# Reading an Antibody Interface with Cas2

The target, the bacterial CRISPR-associated endoribonuclease Cas2: MAESKNWYLICYDIRDPKRWRQVYKQLEGYGERLQFSIFRCRLTPREREKLRWQLEKVLTEEDDLLIVGLCNQCIERVRACNRSGAWPVSQQNFKIF

The starting antibody Fv: VH: QVQLQESGPGLVKPSETLSLTCTVSGFSIGDAHDHWVRQAPGKGLEWLGVIYKTGGINYNTPFTSRLTISVDTSKNQFSLKLSSVTAADTAVYYCARLHELEPDHWGQGTLVTVSS VL: EIVLTQSPDFQSVTPKEKVTITCRASQSVEFALHWYQQKPDQSPKLLIKHADDLQSGIPSRFSGSGSGTDFTLTINSLEAEDAATYYCQQHYNNISTFGQGTKLEIK

This is the structural model for those sequences.
Amino acid sequence: MAESKNWYLICYDIRDPKRWRQVYKQLEGYGERLQFSIFRCRLTPREREKLRWQLEKVLTEEDDLLIVGLCNQCIERVRACNRSGAWPVSQQNFKIF
Amino acid sequence: QVQLQESGPGLVKPSETLSLTCTVSGFSIGDAHDHWVRQAPGKGLEWLGVIYKTGGINYNTPFTSRLTISVDTSKNQFSLKLSSVTAADTAVYYCARLHELEPDHWGQGTLVTVSS
Amino acid sequence: EIVLTQSPDFQSVTPKEKVTITCRASQSVEFALHWYQQKPDQSPKLLIKHADDLQSGIPSRFSGSGSGTDFTLTINSLEAEDAATYYCQQHYNNISTFGQGTKLEIK
């Protein structure tokens, strides 16, 4: 049974260049970079927890990590408040779970 | 073992649409970011676009009006359509899984010739 | 668009010597710069990921360095099988680009 995927913003502030690089590499495999330290990912709850656990292995107490879940209504508000194309649409011919 | 294989017509007439399919085995389409790259004879590599595991799609700027990338998860395939082709679109076309934590995987490439 | 400019375009090199290929990005790509080797009639082969991560199965004579805008691929003690075309690639801002390529030949 496939779990539904949700959108997440993953924001980080990493104080060490080596740890920053490790976090970036993990996130590159899961999603799309929006800005220097912000990724968007589409994840099931299981994938979200796996990613969080993988990042926790790298992070120290001086680092910051914020995972923000976005509902469909939140996404529509993002599109309404920003320039066209700020949040790309999913592939129209298929579902991604 | 991850494998990607391109398929489609080797010859396309000018002004028509070039259509290629990449069949993926060893992983699901939704598990990776999948790319199209081409190489004109004797020239360098040219990135065409990507479909991210998120479902997001990005195209290289010159191709935004002519290029469509799509996916069929039930067949584990992703496709490329390039409309209004000219001789300049003659190239070897590759599908590839790039920039993951895992090793890169490339298809063998397929030559598409645009000619009358 | 981030433009990658490689130098040199072409180099004829004596075996066993050190070869250095550079890649300059028109704007910072941090460490999101990758190096590929391509031999005639073959698919590209990833050598170095993220500026300096040597890929499994690639000989240790290959190394990468750099960050931001200036990157280098180094081949220590060139072998005959290293005659190929080398490309740098970036995928930093969701639009990827390749350098124009550097062709290496053996003298």
């Amino acid at each position: 049974m496939a779990e539904s995927k949700n959108w997440y913003l993953i924001c980080y502030d990493i104080r060490d260049p080596k740890r920053w690089r490790q976090v970036y590499k993990q996130l590159e495999g899961y999603g799309e970079r929006l800005q220097f330290s912000i990724f968007r990912c589409r994840l099931t709850p299981r994938e979200r927890e796996k990613l969080r656990w993988q990042l926790e292995k790298v992070l120290t107490e001086e680092d910051d990590l914020l995972i923000v879940g976005l509902c469909n209504q939140c996404i529509e508000r993002v599109r309404a408040c920003n320039r066209s194309g700020a949040w790309p649409v999913s592939q129209q011919n298929f579902k991604i779970f | 073992q991850v494998q990607l294989q391109e398929s489609g017509p080797g010859l396309v007439k000018p002004s028509e649409t070039l259509s290629l399919t990449c069949t993926v085995s060893g992983f699901s389409i939704g598990d990776a970011h999948d790319h199209w790259v081409r190489q004109a004879p004797g020239k360098g590599l040219e990135w065409l676009g990507v479909i991210y595991k998120t479902g997001g799609i990005n195209y290289n700027t010159p191709f935004t009006s002519r290029l469509t990338i799509s996916v069929d998860t039930s067949k584990n395939q992703f496709s490329l359509k390039l409309s209004s082709v000219t001789a300049a679109d003659t190239a070897v076309y590759y599908c590839a899984r790039l920039h993951e934590l895992e090793p890169d995987h490339w298809g063998q490439g397929t030559l598409v010739t645009v000619s009358s | 668009e981030i433009v990658l400019t490689q130098s040199p375009d072409f180099q004829s090199v004596t075996p066993k010597e050190k070869v250095t290929i550079t890649c300059r990005a028109s704007q910072s790509v941090e460490f999101a710069l990758h190096w590929y080797q391509q031999k005639p009639d073959q698919s590209p082969k990833l050598l170095i990921k993220h500026a300096d991560d040597l890929q499994s199965g690639i000989p240790s004579r290959f190394s990468g360095s750099g960050s931001g805008t200036d990157f280098t691929l180094t081949i220590n003690s060139l072998e005959a099988e290293d005659a190929a075309t080398y490309y740098c690639q970036q995928h930093y801002n969701n639009i990827s680009t390749f350098g124009q390529g550097t062709k290496l030949e053996i003298k």

The site includes helical residues between Trp20 and Tyr30, helical Glu47, strand residues Trp7, Gly31 to Leu34 and Arg40 to Leu43, and loops around Lys5 and Gln92. Numbering is sequential along each chain. Binder residues always carry VH or VL, and all others belong to the target.

Every structure and outcome here is a computational prediction, not a laboratory measurement. Each variant is made from the current lead and compared with it.

## Variant 1

Problem: The starting design has no reliable pose, so its contacts are unknown. What does VL tyrosine 92 to proline do in CDR-L3?

Solution: It is predicted to impair binding. The pose remains uncertain, so contacts cannot say why.

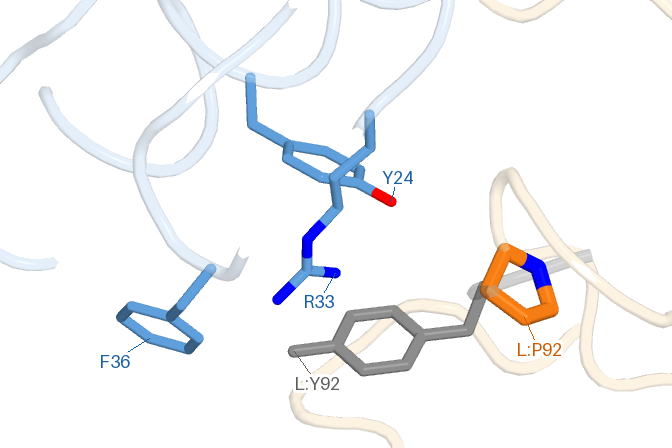
VL tyrosine 92 to proline, old side chain gray and new orange, with target Tyr24, Arg33 and Phe36 in blue. Only one of the repeated predictions is pictured each time, with dashes for its possible hydrogen bonds; the text counts only contacts that most of the models share.

## Variant 2

Problem: With contacts still unknown, how does VL histidine 50 to glutamate, in CDR-L2, fare?

Solution: It comes out behind in the prediction, again without an interpretable pose. The start remains the current lead.

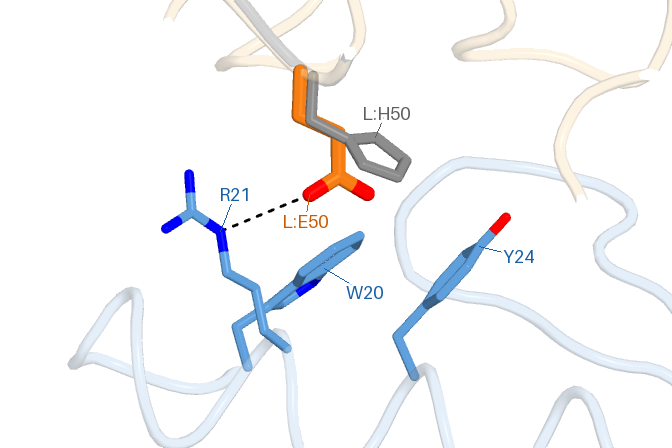
VL histidine 50 to glutamate with Trp20, Arg21 and Tyr24, the old binder overlaid on the new pose.

## Variant 3

Problem: VH lysine 53 to arginine keeps the charge at a CDR-H2 position with no known partners. Does it matter?

Solution: The mutation is predicted to boost binding and is kept. VH Arg53 forms a salt bridge with Glu47 and rests against Tyr30, despite positive Lys5 nearby. Its broad, flat guanidinium group probably serves both partners better than lysine's amine.

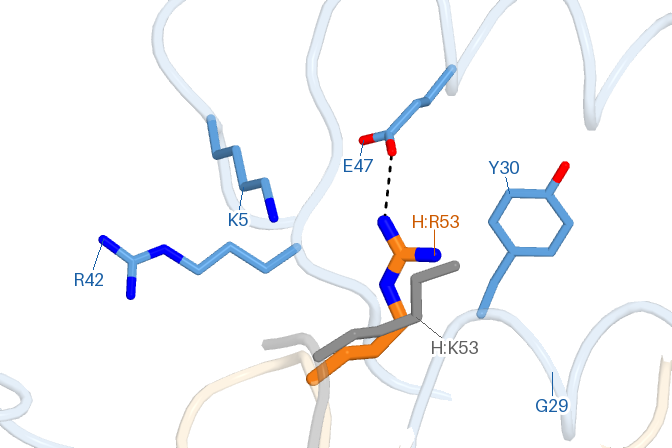
VH lysine 53 to arginine with Lys5, Tyr30 and Glu47.

## Variant 4

Problem: In CDR-H3, VH Glu100 lies against like-charged Glu28; in CDR-L3, VL Asn94 hydrogen-bonds to the Arg33 backbone. What follows from VH glutamate 100 to methionine plus VL asparagine 94 to leucine?

Solution: The predicted effect is neutral, and neither is kept. VH Met100 grazes Gly29, and VL Leu94 meets Glu32. Relief of repulsion may be offset by lost hydrogen bonds to Arg33, Lys5 and Gly31.

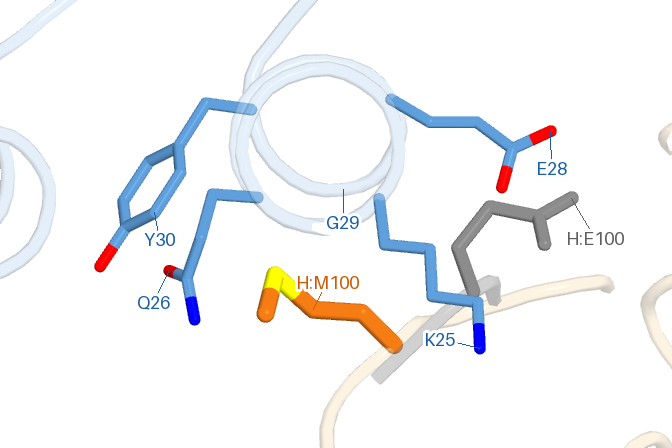
VH glutamate 100 to methionine with Glu28, Gly29 and Tyr30.

## Variant 5

Problem: VL Ala32, in CDR-L1, has no consistent partner. What about VL alanine 32 to valine?

Solution: This is predicted to improve binding and joins the current lead. The larger side chain reaches Tyr24, plausibly adding hydrophobic contact. Elsewhere, the repulsion between VH Glu100 and Glu28 disappears, as does a salt bridge between VL Asp53 and Arg21.

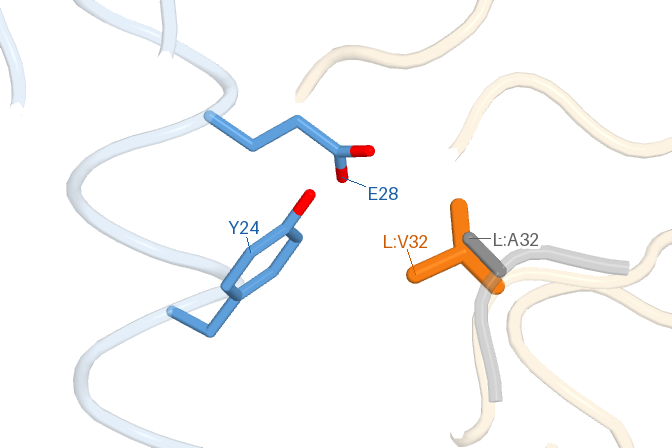
VL alanine 32 to valine with Tyr24 and Glu28.

## Variant 6

Problem: VL Val32 now leans on Tyr24. How does VL valine 32 to leucine compare?

Solution: Predicted binding is about the same, so valine stays. Leucine also meets Tyr24, while contacts with Arg33 and Arg42 rearrange. Either side chain seems long enough to reach the ring.

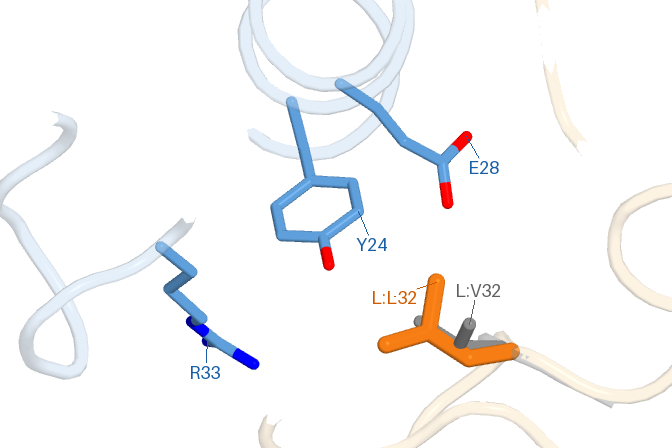
VL valine 32 to leucine with Tyr24, Glu28 and Arg33.

## Variant 7

Problem: VH Asn58, in CDR-H2, lacks a stable contact. VL Tyr92 touches Tyr24 and Arg33, its backbone hydrogen-bonding to the latter. What do VH asparagine 58 to tyrosine and VL tyrosine 92 to proline do together?

Solution: The pair comes out ahead in the prediction, and both are kept. VH Tyr58 lies against Glu32 and hydrogen-bonds to it, while VL Pro92 preserves the backbone bond. Salt bridges appear from VH Asp31 to Lys5 and from VL Glu30 to Arg33. Proline alone was unfavorable in variant 1, but that background differed, so neither mutation can claim the credit.

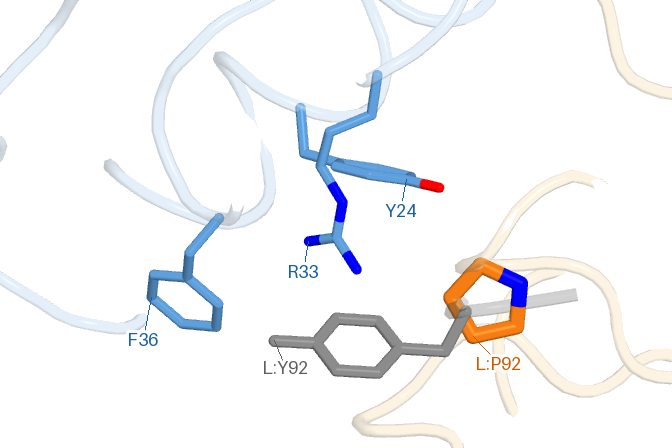
VL tyrosine 92 to proline with Tyr24, Arg33 and Phe36.

## Variant 8

Problem: VL Asn93, in CDR-L3, brushes Arg33. What is the effect of VL asparagine 93 to aspartate?

Solution: The prediction hardly moves, and asparagine stays. Aspartate forms a salt bridge with Arg33, but the cost of shedding water may cancel the attraction.

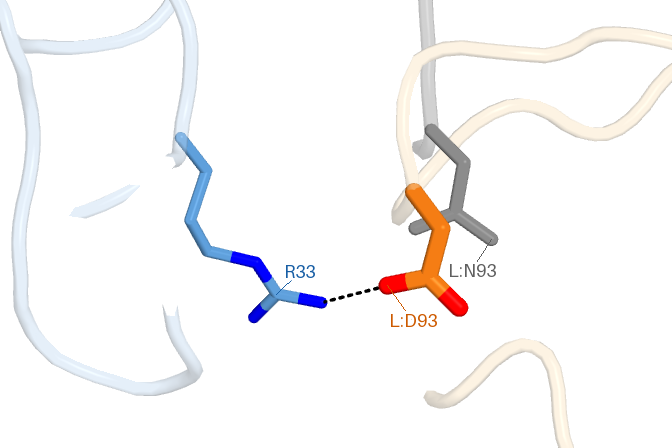
VL asparagine 93 to aspartate with Arg33.

## Variant 9

Problem: VH Tyr59, in CDR-H2, just reaches Gln91. Does VH tyrosine 59 to histidine make a difference?

Solution: It comes out level in the prediction and is set aside. Histidine has no regular partner, though VH Val71 now meets Gln91 and VH Leu101 meets Tyr30. The position appears peripheral.

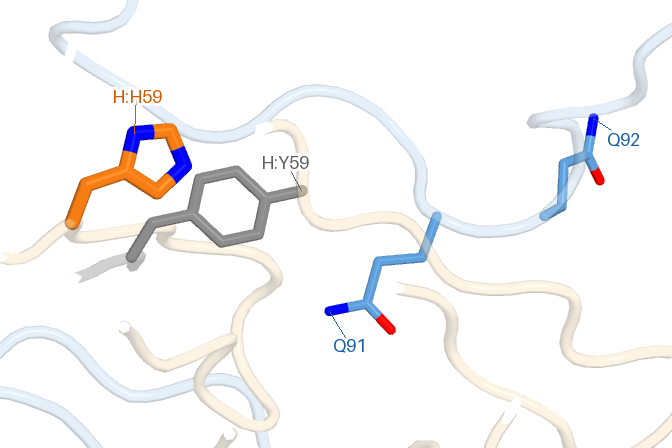
VH tyrosine 59 to histidine with Gln91 and Gln92.

## Variant 10

Problem: VL Asn94 hydrogen-bonds to the Arg33 backbone. What happens with VL asparagine 94 to tyrosine?

Solution: It is predicted to diminish binding and is dropped. Tyrosine keeps the bond and adds contact with Glu32, but VL His91 loses Glu28 and VH Thr54 loses Cys41. Accommodating the ring may unsettle those contacts.

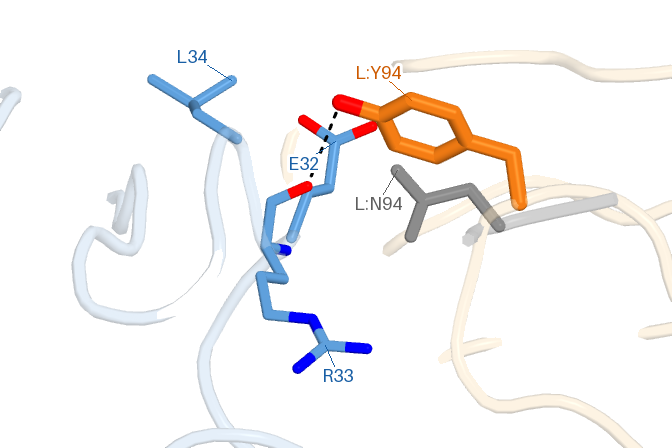
VL asparagine 94 to tyrosine with Glu32, Arg33 and Leu34.

## Variant 11

Problem: VH His33, in CDR-H1, sits against Gly31 and hydrogen-bonds to the Glu28 backbone. How does VH histidine 33 to alanine fare?

Solution: The predicted effect is negative, so histidine stays. Alanine makes no lasting contact, and the links from VH Asp31 to Lys5 and VL His91 to Glu28 vanish. Histidine likely anchors the loop to backbone that a methyl group cannot engage.

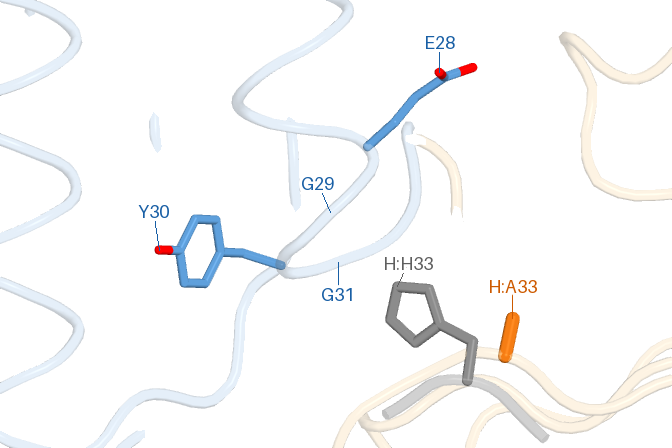
VH histidine 33 to alanine with Glu28 and Gly31.

## Variant 12

Problem: VH Glu100 now only skims Gly29. What does VH glutamate 100 to serine do?

Solution: The predicted effect is positive, and serine enters the current lead. It too only skims Gly29, but VH Leu101 moves from Gln26 onto Gly29 and Tyr30. Direct contacts explain little here. A small, neutral residue may let the loop settle; methionine brought no gain, though it was tested only alongside another mutation.

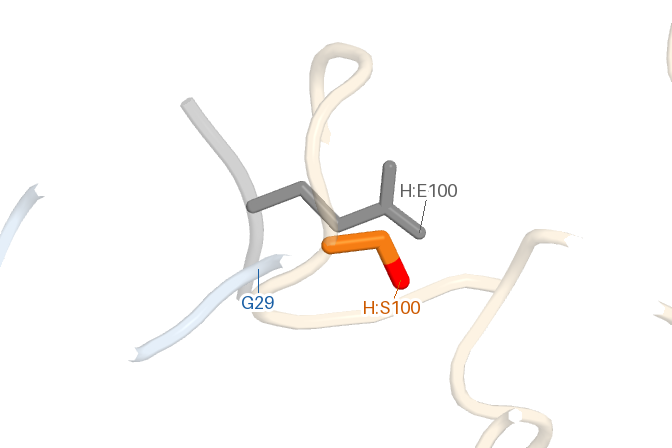
VH glutamate 100 to serine with Gly29.

## Variant 13

Problem: VH Gly55, in CDR-H2, makes glancing contact with Pro88. What about VH glycine 55 to leucine?

Solution: Predicted binding is essentially unchanged, and glycine stays. Leucine brushes Pro88, Val89 and Ser90, probably too lightly to help, while the VH Gly30 backbone loses its hydrogen bond to Lys5.

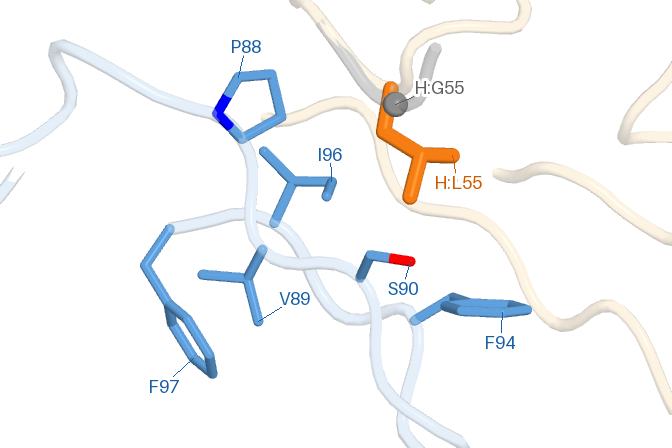
VH glycine 55 to leucine with Pro88, Val89 and Ser90.

## Variant 14

Problem: VH Thr54, in CDR-H2, contacts Trp7 and Cys41 and hydrogen-bonds to Glu32. What follows from VH threonine 54 to tryptophan?

Solution: It is predicted to impair binding severely and is rejected. Tryptophan spreads over Trp7, Tyr30, Gly31, Glu32 and Arg42, but the pose shifts, separating VH His33 from Gly31 and VH Tyr52 from Glu32. Threonine's hydrogen bond also goes. The indole is probably too large for this spot.

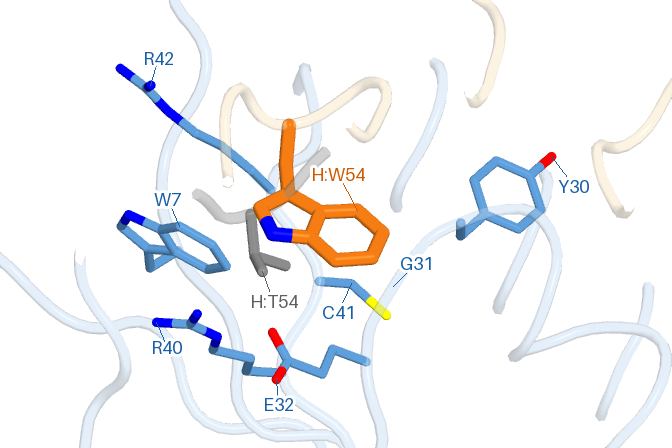
VH threonine 54 to tryptophan with Trp7, Glu32, Cys41 and Arg42.

## Variant 15

Problem: VH Arg53 engages Glu47, Tyr30 and the Arg42 backbone, close to like-charged Lys5. How does VH arginine 53 to tyrosine compare?

Solution: It comes out far behind in the prediction, so arginine stays. Tyrosine rests against Lys5 and Tyr30 but forfeits the salt bridge and backbone bond, and VH His33 loses its bond to Gly31. These polar links apparently outweigh any repulsion from Lys5.

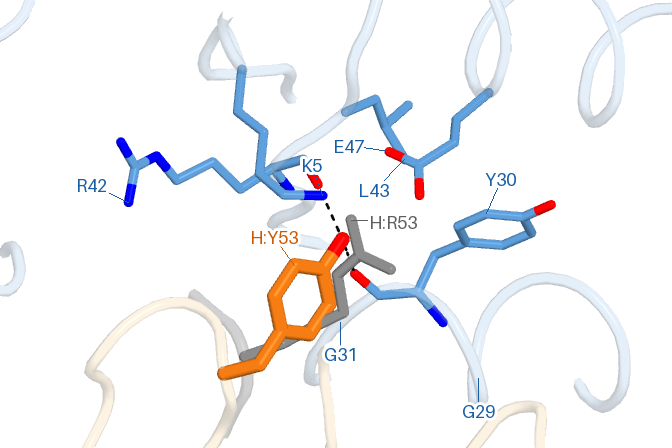
VH arginine 53 to tyrosine with Lys5, Tyr30, Arg42 and Glu47.

## Variant 16

Problem: VH His33 hydrogen-bonds to the Glu28 and Gly31 backbone, while VH Arg53 contacts Tyr30, Arg42 and Glu47. What do VH histidine 33 to tyrosine and VH arginine 53 to leucine do together?

Solution: They are predicted to diminish binding sharply, and neither is kept. VH Tyr33 finds no stable partner, and VH Leu53 merely grazes Gly29 and Tyr30. Lost polar contacts are the likely cause, though each mutation's share is unknown.

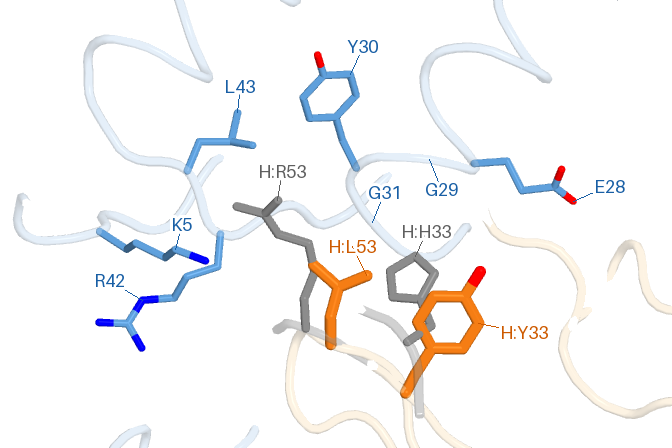
VH histidine 33 to tyrosine and VH arginine 53 to leucine with Glu28, Tyr30, Gly31 and Arg42.

## Variant 17

Problem: VH Ile57, in CDR-H2, has no persistent contact. What does VH isoleucine 57 to arginine change?

Solution: The predicted effect is negligible, and isoleucine stays. Arginine finds no partner either, which probably explains the tolerance.

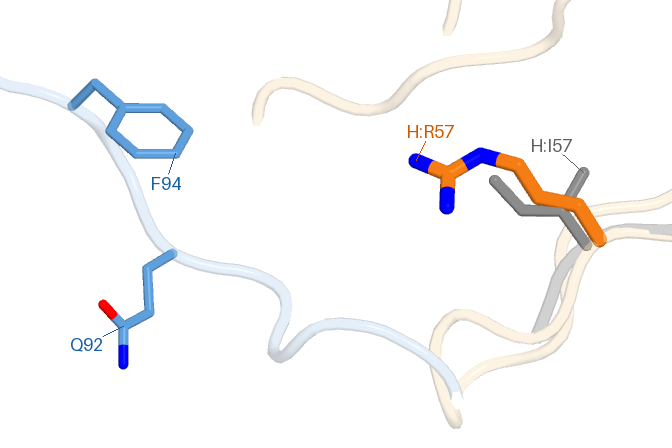
VH isoleucine 57 to arginine with Gln92 and Phe94.

## What Cas2 wants from a binder

The best design overall is variant 12: VH: QVQLQESGPGLVKPSETLSLTCTVSGFSIGDAHDHWVRQAPGKGLEWLGVIYRTGGIYYNTPFTSRLTISVDTSKNQFSLKLSSVTAADTAVYYCARLHSLEPDHWGQGTLVTVSS VL: EIVLTQSPDFQSVTPKEKVTITCRASQSVEFVLHWYQQKPDQSPKLLIKHADDLQSGIPSRFSGSGSGTDFTLTINSLEAEDAATYYCQQHPNNISTFGQGTKLEIK

It differs from the start at VH Arg53, VH Tyr58, VH Ser100, VL Val32 and VL Pro92. It comes out far ahead of the start in the prediction, with a confidently modelled interface.

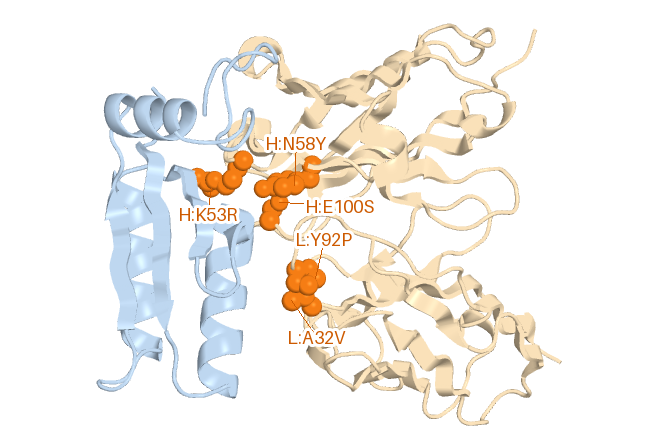
The whole final complex, with Cas2 pale blue, the binder pale orange and side chains that differ from the start as orange spheres.

The predictions favor a closely fitted polar core: arginine at VH 53 for Glu47 and the Arg42 backbone, histidine at VH 33 for the Glu28 and Gly31 backbone, and compact threonine at VH 54 beside Trp7, Cys41 and Glu32. They also favor serine at VH 100, and VH Tyr58 with VL Pro92 as a pair.

Against Tyr24, they favor a medium aliphatic side chain, valine or leucine, at VL 32. Nearby in the model, VL Phe31 covers the helix, VL Lys49, VL His50 and VL His91 engage Glu28, and CDR-L3 hydrogen-bonds to Arg33.

They argue against bulky rings at VH 54 or VL 94, and against giving up the polar contacts of VH 33 and VH 53. The mutations tried at VH 55, VH 57 and VH 59 matter little. Added contacts alone do not ensure better predicted binding, especially when existing ones are displaced.